# Changing an antibody Fv against a Bradymonadales protein

The target is the gamma-butyrobetaine hydroxylase-like N-terminal domain-containing protein from Bradymonadales.

Target sequence: MGYVPHPTEIEYKSAQRALRMSFSDDHESVYPTRYLRGFCPCARCQGHTSGPHRFIEHEPAQAEVVDVRQVGNYAINIVFADGHDTGIYSFQRLRELCPCPRCMPTGLKDEYR

Starting Fv, with VH and VL each numbered sequentially: VH: QVQLVQSGAEVKKPGSSVKVSCKASGGSISGPLISWVRQAPGQGLEWMGWIIPSVGLANYAQKFQGRVIITADESSNTAYMELNSLKSEDTAVYYCAKIEFTIIIRGGGVSYKMTEIWGQGTMVTVSS VL: DIVLTQTPLSLPVSLGDQASISCRSSQSLLDSGGDSYLHWYLQKPGQSPKLLIYKVSNRASGVPDRFSGSGSGTDFTLKISRVEAEDLGVYFCSQFRGSRRVTFGAGTKLELK

Folding the sequences together gives this model.
């Protein structure tokens, strides 16, 4: 399928509790921290399933972000306040998860907020 | 810029309780954490606990378990710390503090900007 | 609980001196990504503490570049290249990472000879 545009900027502001990404195709994505925690891709969170990842509800304290780190040129690692730091979010996966009205016409569910 | 304004000084008798307020102005009380820290006269800093204001969940230092209650009310933009069964050794200045940070990743570089905001402190004196 | 030991407890200086303050942790503060969550505060007489350095070496907003932090794991150092009158006060190291418990060192008083 098509090439995934590369992010030109990734920004996390603690006061907004959301991760913002700008992509090379001028697409803007905003991910609430609870949404990112619920779709953490690591085997601990999702298991070793071959199926699509599912939203896993966590306590809000488990979704507070304390750090965001770049992994190579393809991903980020998000560090949560409860110590969970094993999720590697590829840029391809983050683009697939974009919750904007164009990417997700049904909109974000309340539980993801 | 966000400011944290605390309630005024209090004089209390042993065995009573105190509730100190911490109101945010120029911004929100919300964020990762609001911490409460105290300092007895001439002594160092002692962490009492924190709260995540958006959900009202708190964690306490072991020393204060069972005596401290930390709460937040987003509608009034205020956090609270209540210390029960007061003793003379609880005489201290009590502070609230809030951390805000921004992380930017651009062009393979990382920029990290951090601000921590402290309230002015509330003197609580426990004497008979 | 993690114990932070500061040395010295009192540091007499003349203005313009270099100053160095040590903080040792009873347990490693490294996370899986190689970051250490050790922070430095300055409390001037009659004032609230103020964050000076975050995560070992990151200066907080408005902190002059004469302040630098270094170290990893269990041993950390705060340095002041040229002490000014406004730098006098008590310096505390602290460890905290998100919703985990927090501890402070006992403090180092930077004072004029």
């Amino acid at each position: 399928m098509g090439y995934v545009p590369h992010p030109t900027e990734i920004e996390y502001k603690s006061a907004q509790r959301a991760l913002r990404m700008s992509f090379s195709d001028d697409h803007e994505s905003v991910y609430p921290t609870r949404y990112l925690r619920g779709f953490c891709p690591c085997a601990r969170c999702q298991g070793h399933t071959s199926g699509p990842h599912r939203f896993i509800e966590h306590e809000p304290a488990q979704a507070e972000v304390v750090d965001v780190r770049q992994v190579g040129n393809y991903a980020i690692n998000i560090v949560f306040a409860d110590g969970h730091d094993t999720g590697i979010y590829s840029f391809q996966r983050l683009r697939e998860l974009c919750p904007c009205p164009r990417c997700m016409p049904t909109g974000l569910k309340d539980e993801y907020r | 810029q966000v400011q944290l304004v605390q309630s005024g000084a209090e004089v209390k008798k042993p065995g009573s309780s105190v509730k100190v307020s911490c109101k945010a102005s120029g911004g929100s009380i919300s964020g990762p954490l609001i911490s409460w820290v105290r300092q007895a006269p001439g002594q160092g800093l002692e962490w009492m606990g924190w709260i995540i204001p958006s959900v009202g969940l708190a964690n306490y230092a072991q020393k204060f378990q069972g005596r401290v209650i930390i709460t937040a009310d987003e509608s009034s933009n205020t956090a609270y710390m209540e210390l029960n069964s007061l003793k003379s050794e609880d005489t201290a200045v009590y502070y609230c503090a809030k951390i805000e940070f921004t992380i930017i990743i651009r062009g393979g570089g990382v920029s990290y900007k951090m601000t921590e905001i402290w309230g002015q402190g509330t003197m609580v004196t426990v004497s008979s | 609980d993690i114990v932070l030991t500061q040395t010295p407890l009192s540091l007499p200086v003349s203005l313009g001196d270099q100053a160095s303050i040590s903080c040792r942790s009873s347990q490693s503060l490294l996370d899986s990504g190689g970051d250490s969550y050790l922070h430095w505060y300055l409390q001037k007489p009659g004032q609230s503490p103020k964050l000076l350095i975050y995560k070992v070496s990151n200066r907080a907003s408005g902190v002059p570049d004469r302040f630098s932090g270094s170290g990893s794991g269990t041993d950390f150092t705060l340095k002041i290249s040229r002490v000014e009158a406004e730098d006098l006060g008590v310096y505390f190291c602290s460890q905290f990472r998100g919703s985990r418990r927090v501890t402070f060192g006992a403090g180092t008083k930077l004072e004029l000879k």

All structures here are modeled, so every contact and binding effect is a prediction rather than a measurement.

## 1. VH E100→D, VH I103→V and VL S99→Y

Keep or toss these three changes, binding-wise? Keep; predicted binding improves, and this mutant becomes the parent sequence.

In CDR-L3, VL S99 hydrogen-bonds to the backbone of target A81, whereas the tyrosine rests against target V66 and A81. In CDR-H3, VH V103 keeps the backbone hydrogen bond to target Y12 but loses the isoleucine's packing with D67 and V68. VH position 100 only grazes target S14 and A15 with either acid. Elsewhere, VH S54 gains a hydrogen bond to target R17, and VH V110 meets target Q70. The aromatic ring may help by burying more surface, but no change is tested alone.

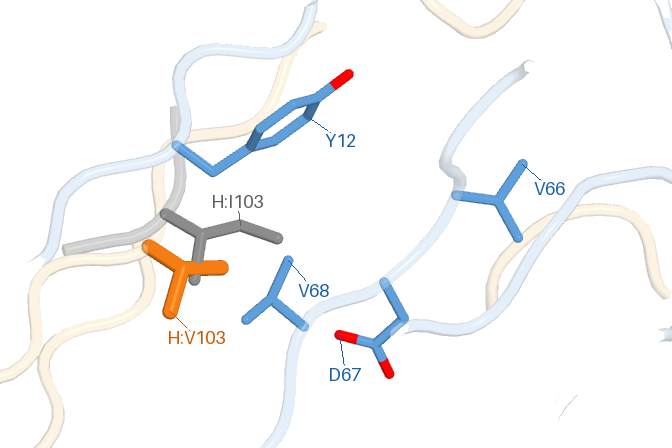
VH I103→V beside target Y12, V66, D67 and V68, with the old side chain gray, the new one orange and target residues blue. These views use one predicted model apiece and draw its polar contacts as dashes; the description keeps to bonds found in a majority of the models.

## 2. VH L57→F, VH D100→T and VH I104→F

Will these changes let the Fv engage the target more strongly? No, it is predicted to bind far less strongly, and the parent sequence stays.

In the parent, VH L57 in CDR-H2 lies against target A81, VH D100 skims target S14 and A15, and VH I104 contacts target E9 and E11. The mutant cannot be placed reliably on the target, so there are no new contacts to explain the loss. Two bulky rings might crowd the interface, but any of the three changes could be responsible.

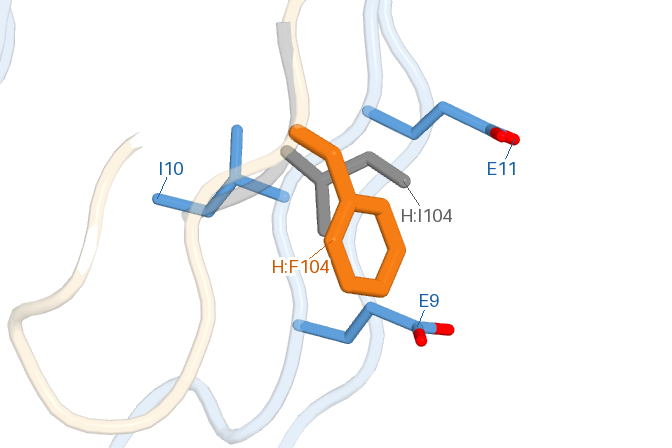
VH I104→F with target E9, I10 and E11.

## 3. VH P32→S and VL D35→N

Does this pair improve, impair or maintain binding? It is predicted to improve it, and both changes enter the parent sequence.

In CDR-H1, VH P32 sits against target S14, while the serine only brushes A15 and R17. In CDR-L1, VL D35 has no stable contact in the parent, and the asparagine lightly touches target D67 and R69. VH L57 takes over from VH V55 against target A61, and the recently gained contacts of VH S54 and VH V110 disappear. These contacts do not readily explain the gain or assign it to either change.

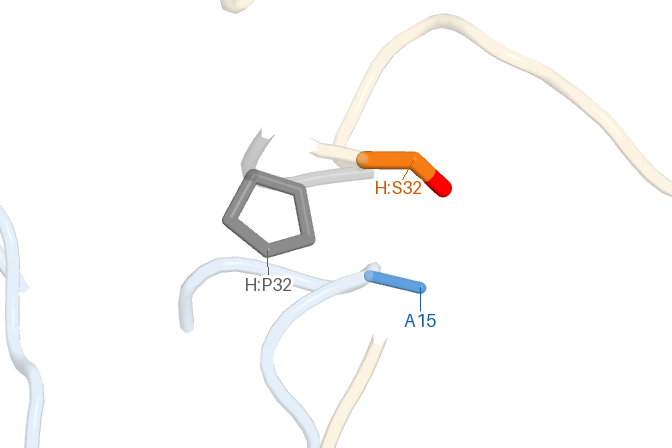
VH P32→S near target A15, with the old binder laid onto the new pose.

## 4. VH F101→H

With VH F101→H, would the Fv hold the target more firmly? No, far less firmly according to the prediction, so the phenylalanine stays.

VH F101 in CDR-H3 nestles against target Y12, S14 and V66 while its backbone hydrogen-bonds to S14. Histidine keeps these contacts and adds hydrogen bonds to the backbone of target V65 and V66. Elsewhere, target R17 trades a hydrogen bond with VH G31 for one with VH S54, and VH I104 reaches target E11. A plausible reading is that this partly hydrophobic site suits a nonpolar ring, and that stripping water from histidine costs more than its new bonds repay.

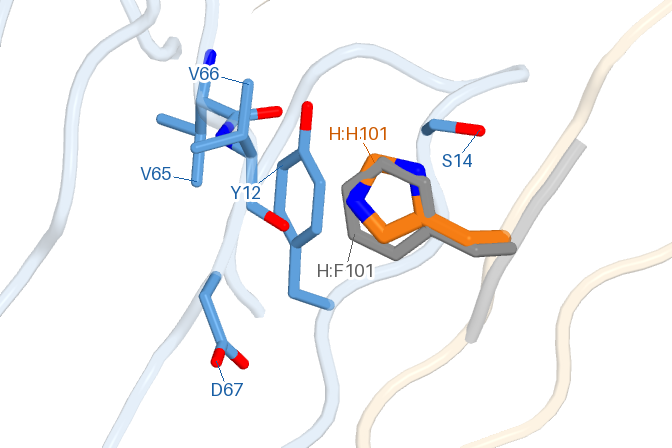
VH F101→H among target Y12, S14, V65, V66 and D67.

## 5. VH S54→I

Does VH S54→I make the Fv less sticky toward the target? No, it is predicted to become stickier, and this mutant is the new parent sequence.

VH S54 in CDR-H2 hardly reaches target R17, but isoleucine packs against it. Arginine carries a hydrocarbon stem beneath its charged tip, which may give a branched nonpolar side chain a useful surface to cover. VL Y99 also gains packing and a hydrogen bond with target E64, so part of the benefit could be indirect.

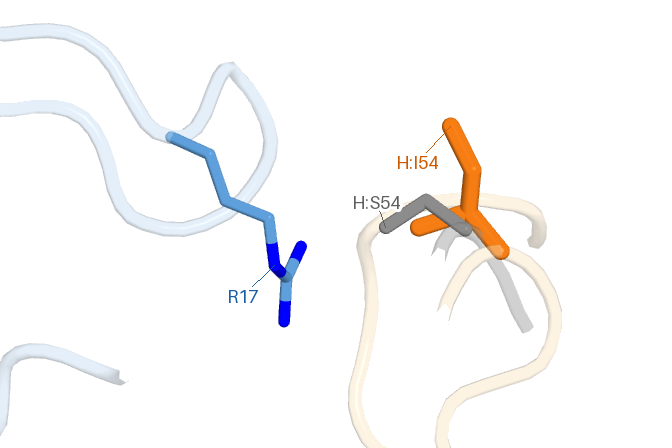
VH S54→I next to target R17.

## 6. VH G109→Q and VL N35→D

How would you characterize the binding outcome of this pair? Predicted binding is essentially unchanged, and neither change is carried forward.

VH position 109 in CDR-H3 only grazes target Q70 as either glycine or glutamine. Restoring VL D35 turns a light touch into a salt bridge with target R69, but also puts a negative charge near target D67. Attraction and repulsion may roughly cancel. Meanwhile, VL Y99 gains contact with target A61 and loses its hydrogen bond to E64.

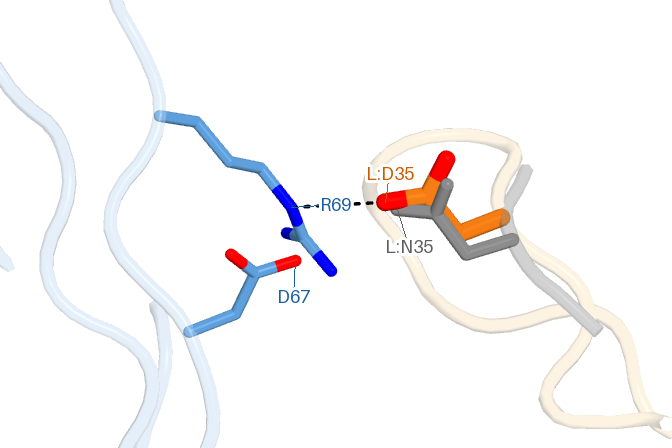
VL N35→D with target D67 and R69.

## 7. VH F101→H

Keep or toss VH F101→H, now that the parent sequence carries VH I54? Toss; predicted binding worsens greatly.

Histidine again preserves the phenylalanine's contacts and adds bonds to the backbone of target V65 and V66. This time VL Y99 lets go of target E64, which VH I52 now touches. The surrounding shifts differ from those in mutant 4 while the large loss recurs, which points to the ring swap itself as the cause.

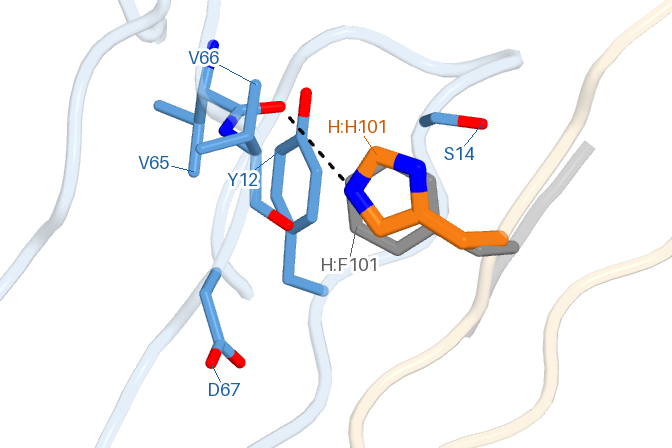
VH F101→H with target Y12, S14, V65, V66 and D67.

## 8. VH I104→T

Will VH I104→T let the Fv engage the target more strongly? No, about as strongly in the model, and the parent sequence stands.

Both side chains lie against target E9, on the strand that CDR-H3 runs alongside. VH V55 also picks up target P60, and VH T102 picks up target E11. Threonine shares isoleucine's strand-friendly β-branched shape, so shape may matter more than hydrophobicity beside this charged residue.

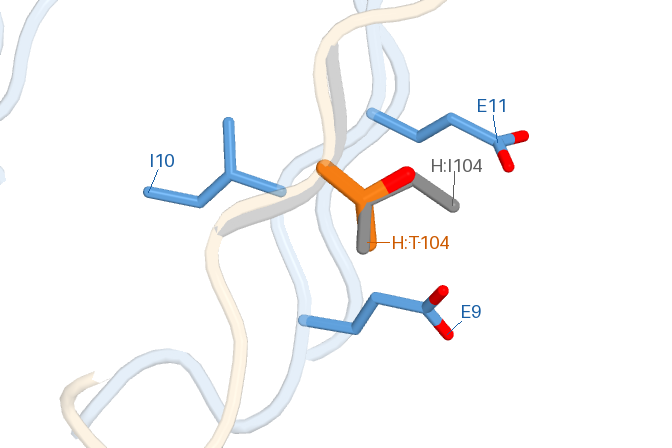
VH I104→T alongside target E9, I10 and E11.

## 9. VH F101→I and VH V103→F

Would you estimate that this pair improves, impairs or maintains binding? It is expected to impair binding severely, and both changes are dropped.

VH I101 keeps the backbone bonds to target S14 and the packing with Y12 and V66, but loses the phenylalanine's packing with S14. VH F103, like the valine, bonds to the backbone of target Y12 and touches V68. New contacts elsewhere, including a backbone hydrogen bond from VL S32 to target D85, do not compensate. Isoleucine may underfill one site or phenylalanine may overfill the other; this mutant cannot separate the two.

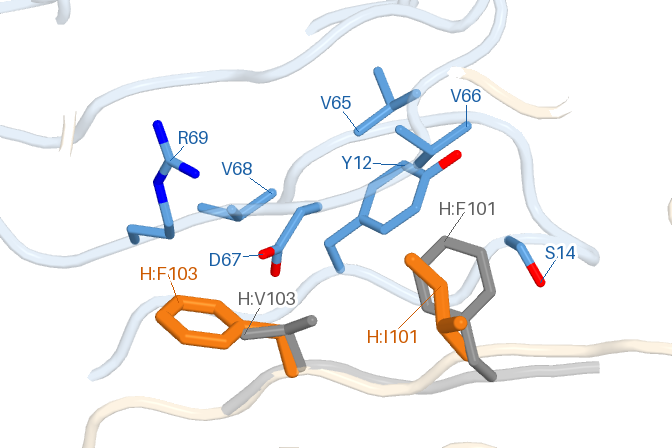
VH F101→I and VH V103→F with target Y12, S14 and V65 through R69.

## 10. VH F101→H and VH I104→T

With these changes together, would the Fv hold on more firmly? No, its predicted grip is far weaker, and the parent sequence is retained.

VH H101 adds its bonds to the backbone of target V65 and V66, VH T104 takes the isoleucine's place against target E9, and VL Y99 loses target E64. On this same parent, the threonine alone is neutral and the histidine alone is very costly, so the histidine probably accounts for the loss.

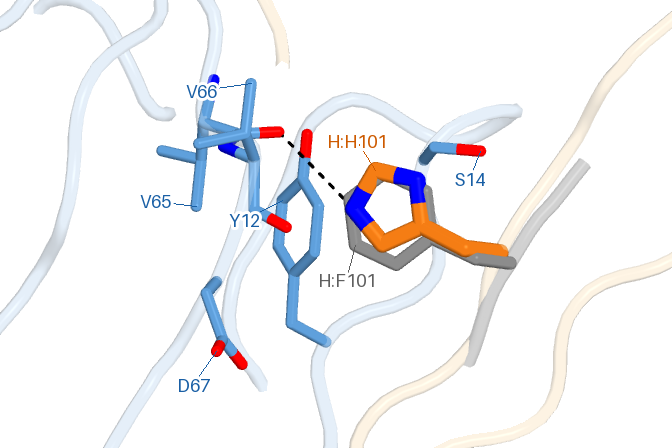
VH F101→H near target Y12, S14, V65, V66 and D67.

## 11. VH F101→H and VH G109→E

Is this mutant less sticky toward the target? Yes, it is predicted to be much less sticky, and it is set aside.

VH H101 shows the same retained packing and extra hydrogen bonds as before. VH E109 finds no lasting partner, where glycine just reaches target Q70, and VH V55 gains contact with target P60. The histidine is enough to explain the drop, leaving the glutamate's own effect unknown.

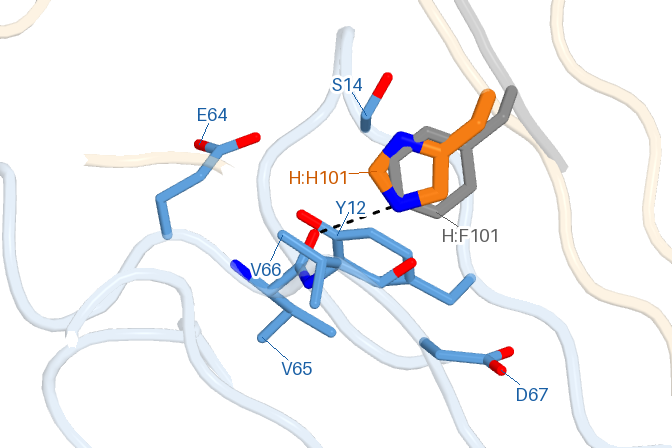
VH F101→H with target Y12, S14 and E64 through D67.

## 12. VL S36→A

What is the binding outcome of VL S36→A? Computed binding is about the same, and the serine stays.

Neither residue at this CDR-L1 position makes a persistent contact with the target. Removing the hydroxyl therefore appears to cost the interface nothing, and adds nothing to it.

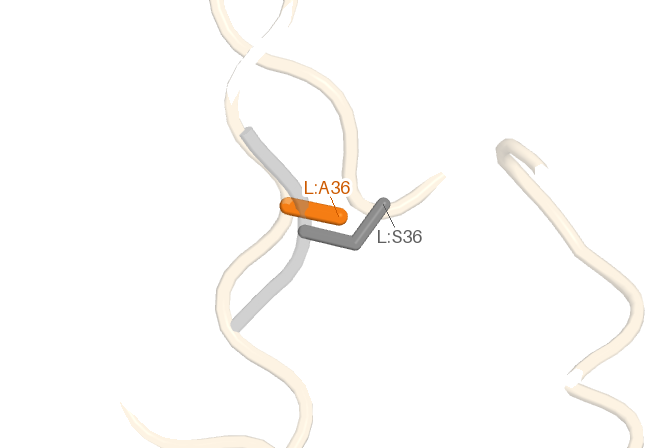
VL S36→A, with no target residue close enough to be drawn.

## 13. VH V55→Y

For binding, is VH V55→Y one to keep or toss? Toss; predicted binding worsens.

VH V55 in CDR-H2 leans on target R17. Tyrosine keeps that contact and extends to target P60, so the contacts alone do not explain the decline. The large ring may fit less comfortably than a compact valine, even though it touches more of the target.

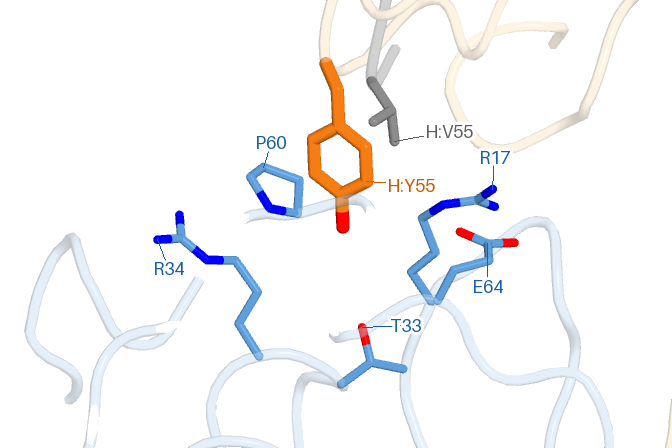
VH V55→Y with target R17, T33, R34, P60 and E64.

## 14. VL R100→T

Will VL R100→T let the Fv engage the target more strongly? No, it is expected to bind about as strongly, so the arginine remains.

VL R100 in CDR-L3 only skims the target loop of A81, D82 and G83, and threonine has no stable contact at all. Although target D82 is acidic, the arginine forms no salt bridge with it, which may be why its charge is dispensable.

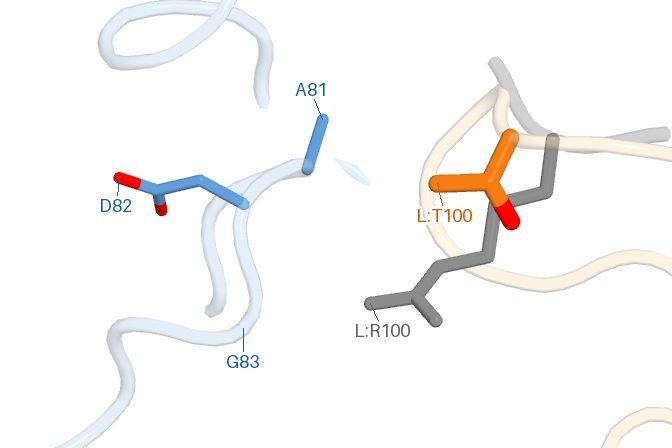
VL R100→T near target A81, D82 and G83.

## 15. VH R106→T

Does VH R106→T improve, impair or maintain binding? It is predicted to maintain it, and the parent sequence is left as it is.

VH R106 in CDR-H3 forms a salt bridge with target E9, while threonine simply packs against that residue. Salt bridges often yield little net energy because both charges interact well with water, so a close neutral contact may serve equally well here.

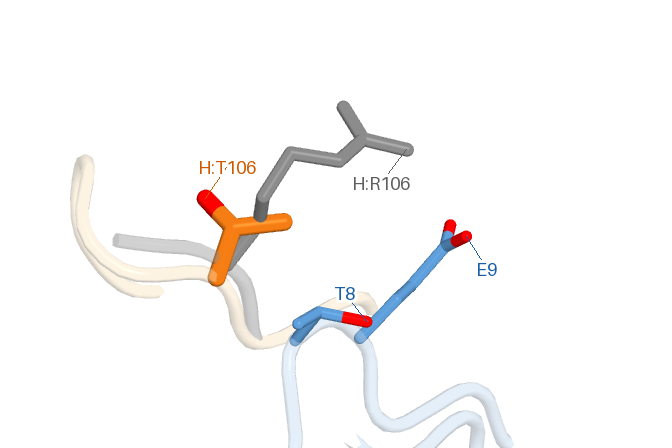
VH R106→T beside target T8 and E9.

## The best design and what this target wants

The best design is mutant 5, which is predicted to bind far better than the starting Fv and has a confidently modeled interface. It carries P32→S, S54→I, E100→D and I103→V in VH, and D35→N and S99→Y in VL.

Final Fv: VH: QVQLVQSGAEVKKPGSSVKVSCKASGGSISGSLISWVRQAPGQGLEWMGWIIPIVGLANYAQKFQGRVIITADESSNTAYMELNSLKSEDTAVYYCAKIDFTVIIRGGGVSYKMTEIWGQGTMVTVSS VL: DIVLTQTPLSLPVSLGDQASISCRSSQSLLDSGGNSYLHWYLQKPGQSPKLLIYKVSNRASGVPDRFSGSGSGTDFTLKISRVEAEDLGVYFCSQFRGYRRVTFGAGTKLELK

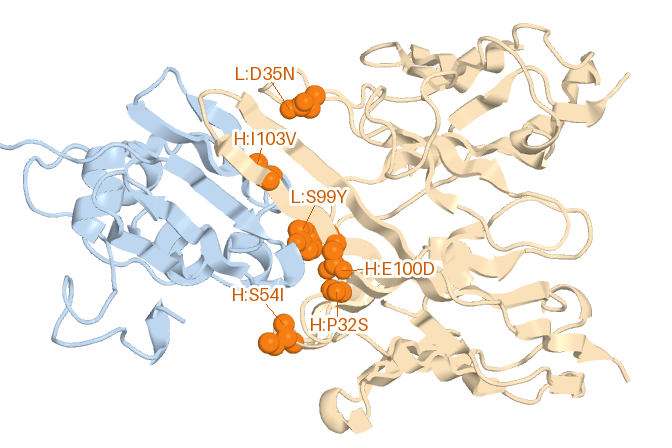
The whole final complex, with the target pale blue, the Fv pale orange and the side chains that differ from the start as orange spheres.

The predictions favor a CDR-H3 that pairs backbone to backbone with the target, with VH F101, V103 and I105 bonding to target S14, Y12 and I10, respectively. The clearest side-chain preference is for phenylalanine at VH 101, against target Y12, S14 and V66. A compact valine is accommodated at VH 103, and either isoleucine or threonine serves at VH 104.

Around this core, the models favor branched nonpolar residues at VH 54 and 55 against target R17. VL Y99 covers target E64, V66 and A81, though its benefit is never isolated. VL D31 and K55 form salt bridges with target R69 and D67, respectively, but no mutant tests them. VH 106, VL 36 and VL 100 tolerate the substitutions tried.

The predictions argue against histidine at VH 101 and tyrosine at VH 55, even though both add contacts. They also disfavor the mutants with phenylalanine at VH 57, 103 or 104, although accompanying changes may be responsible there.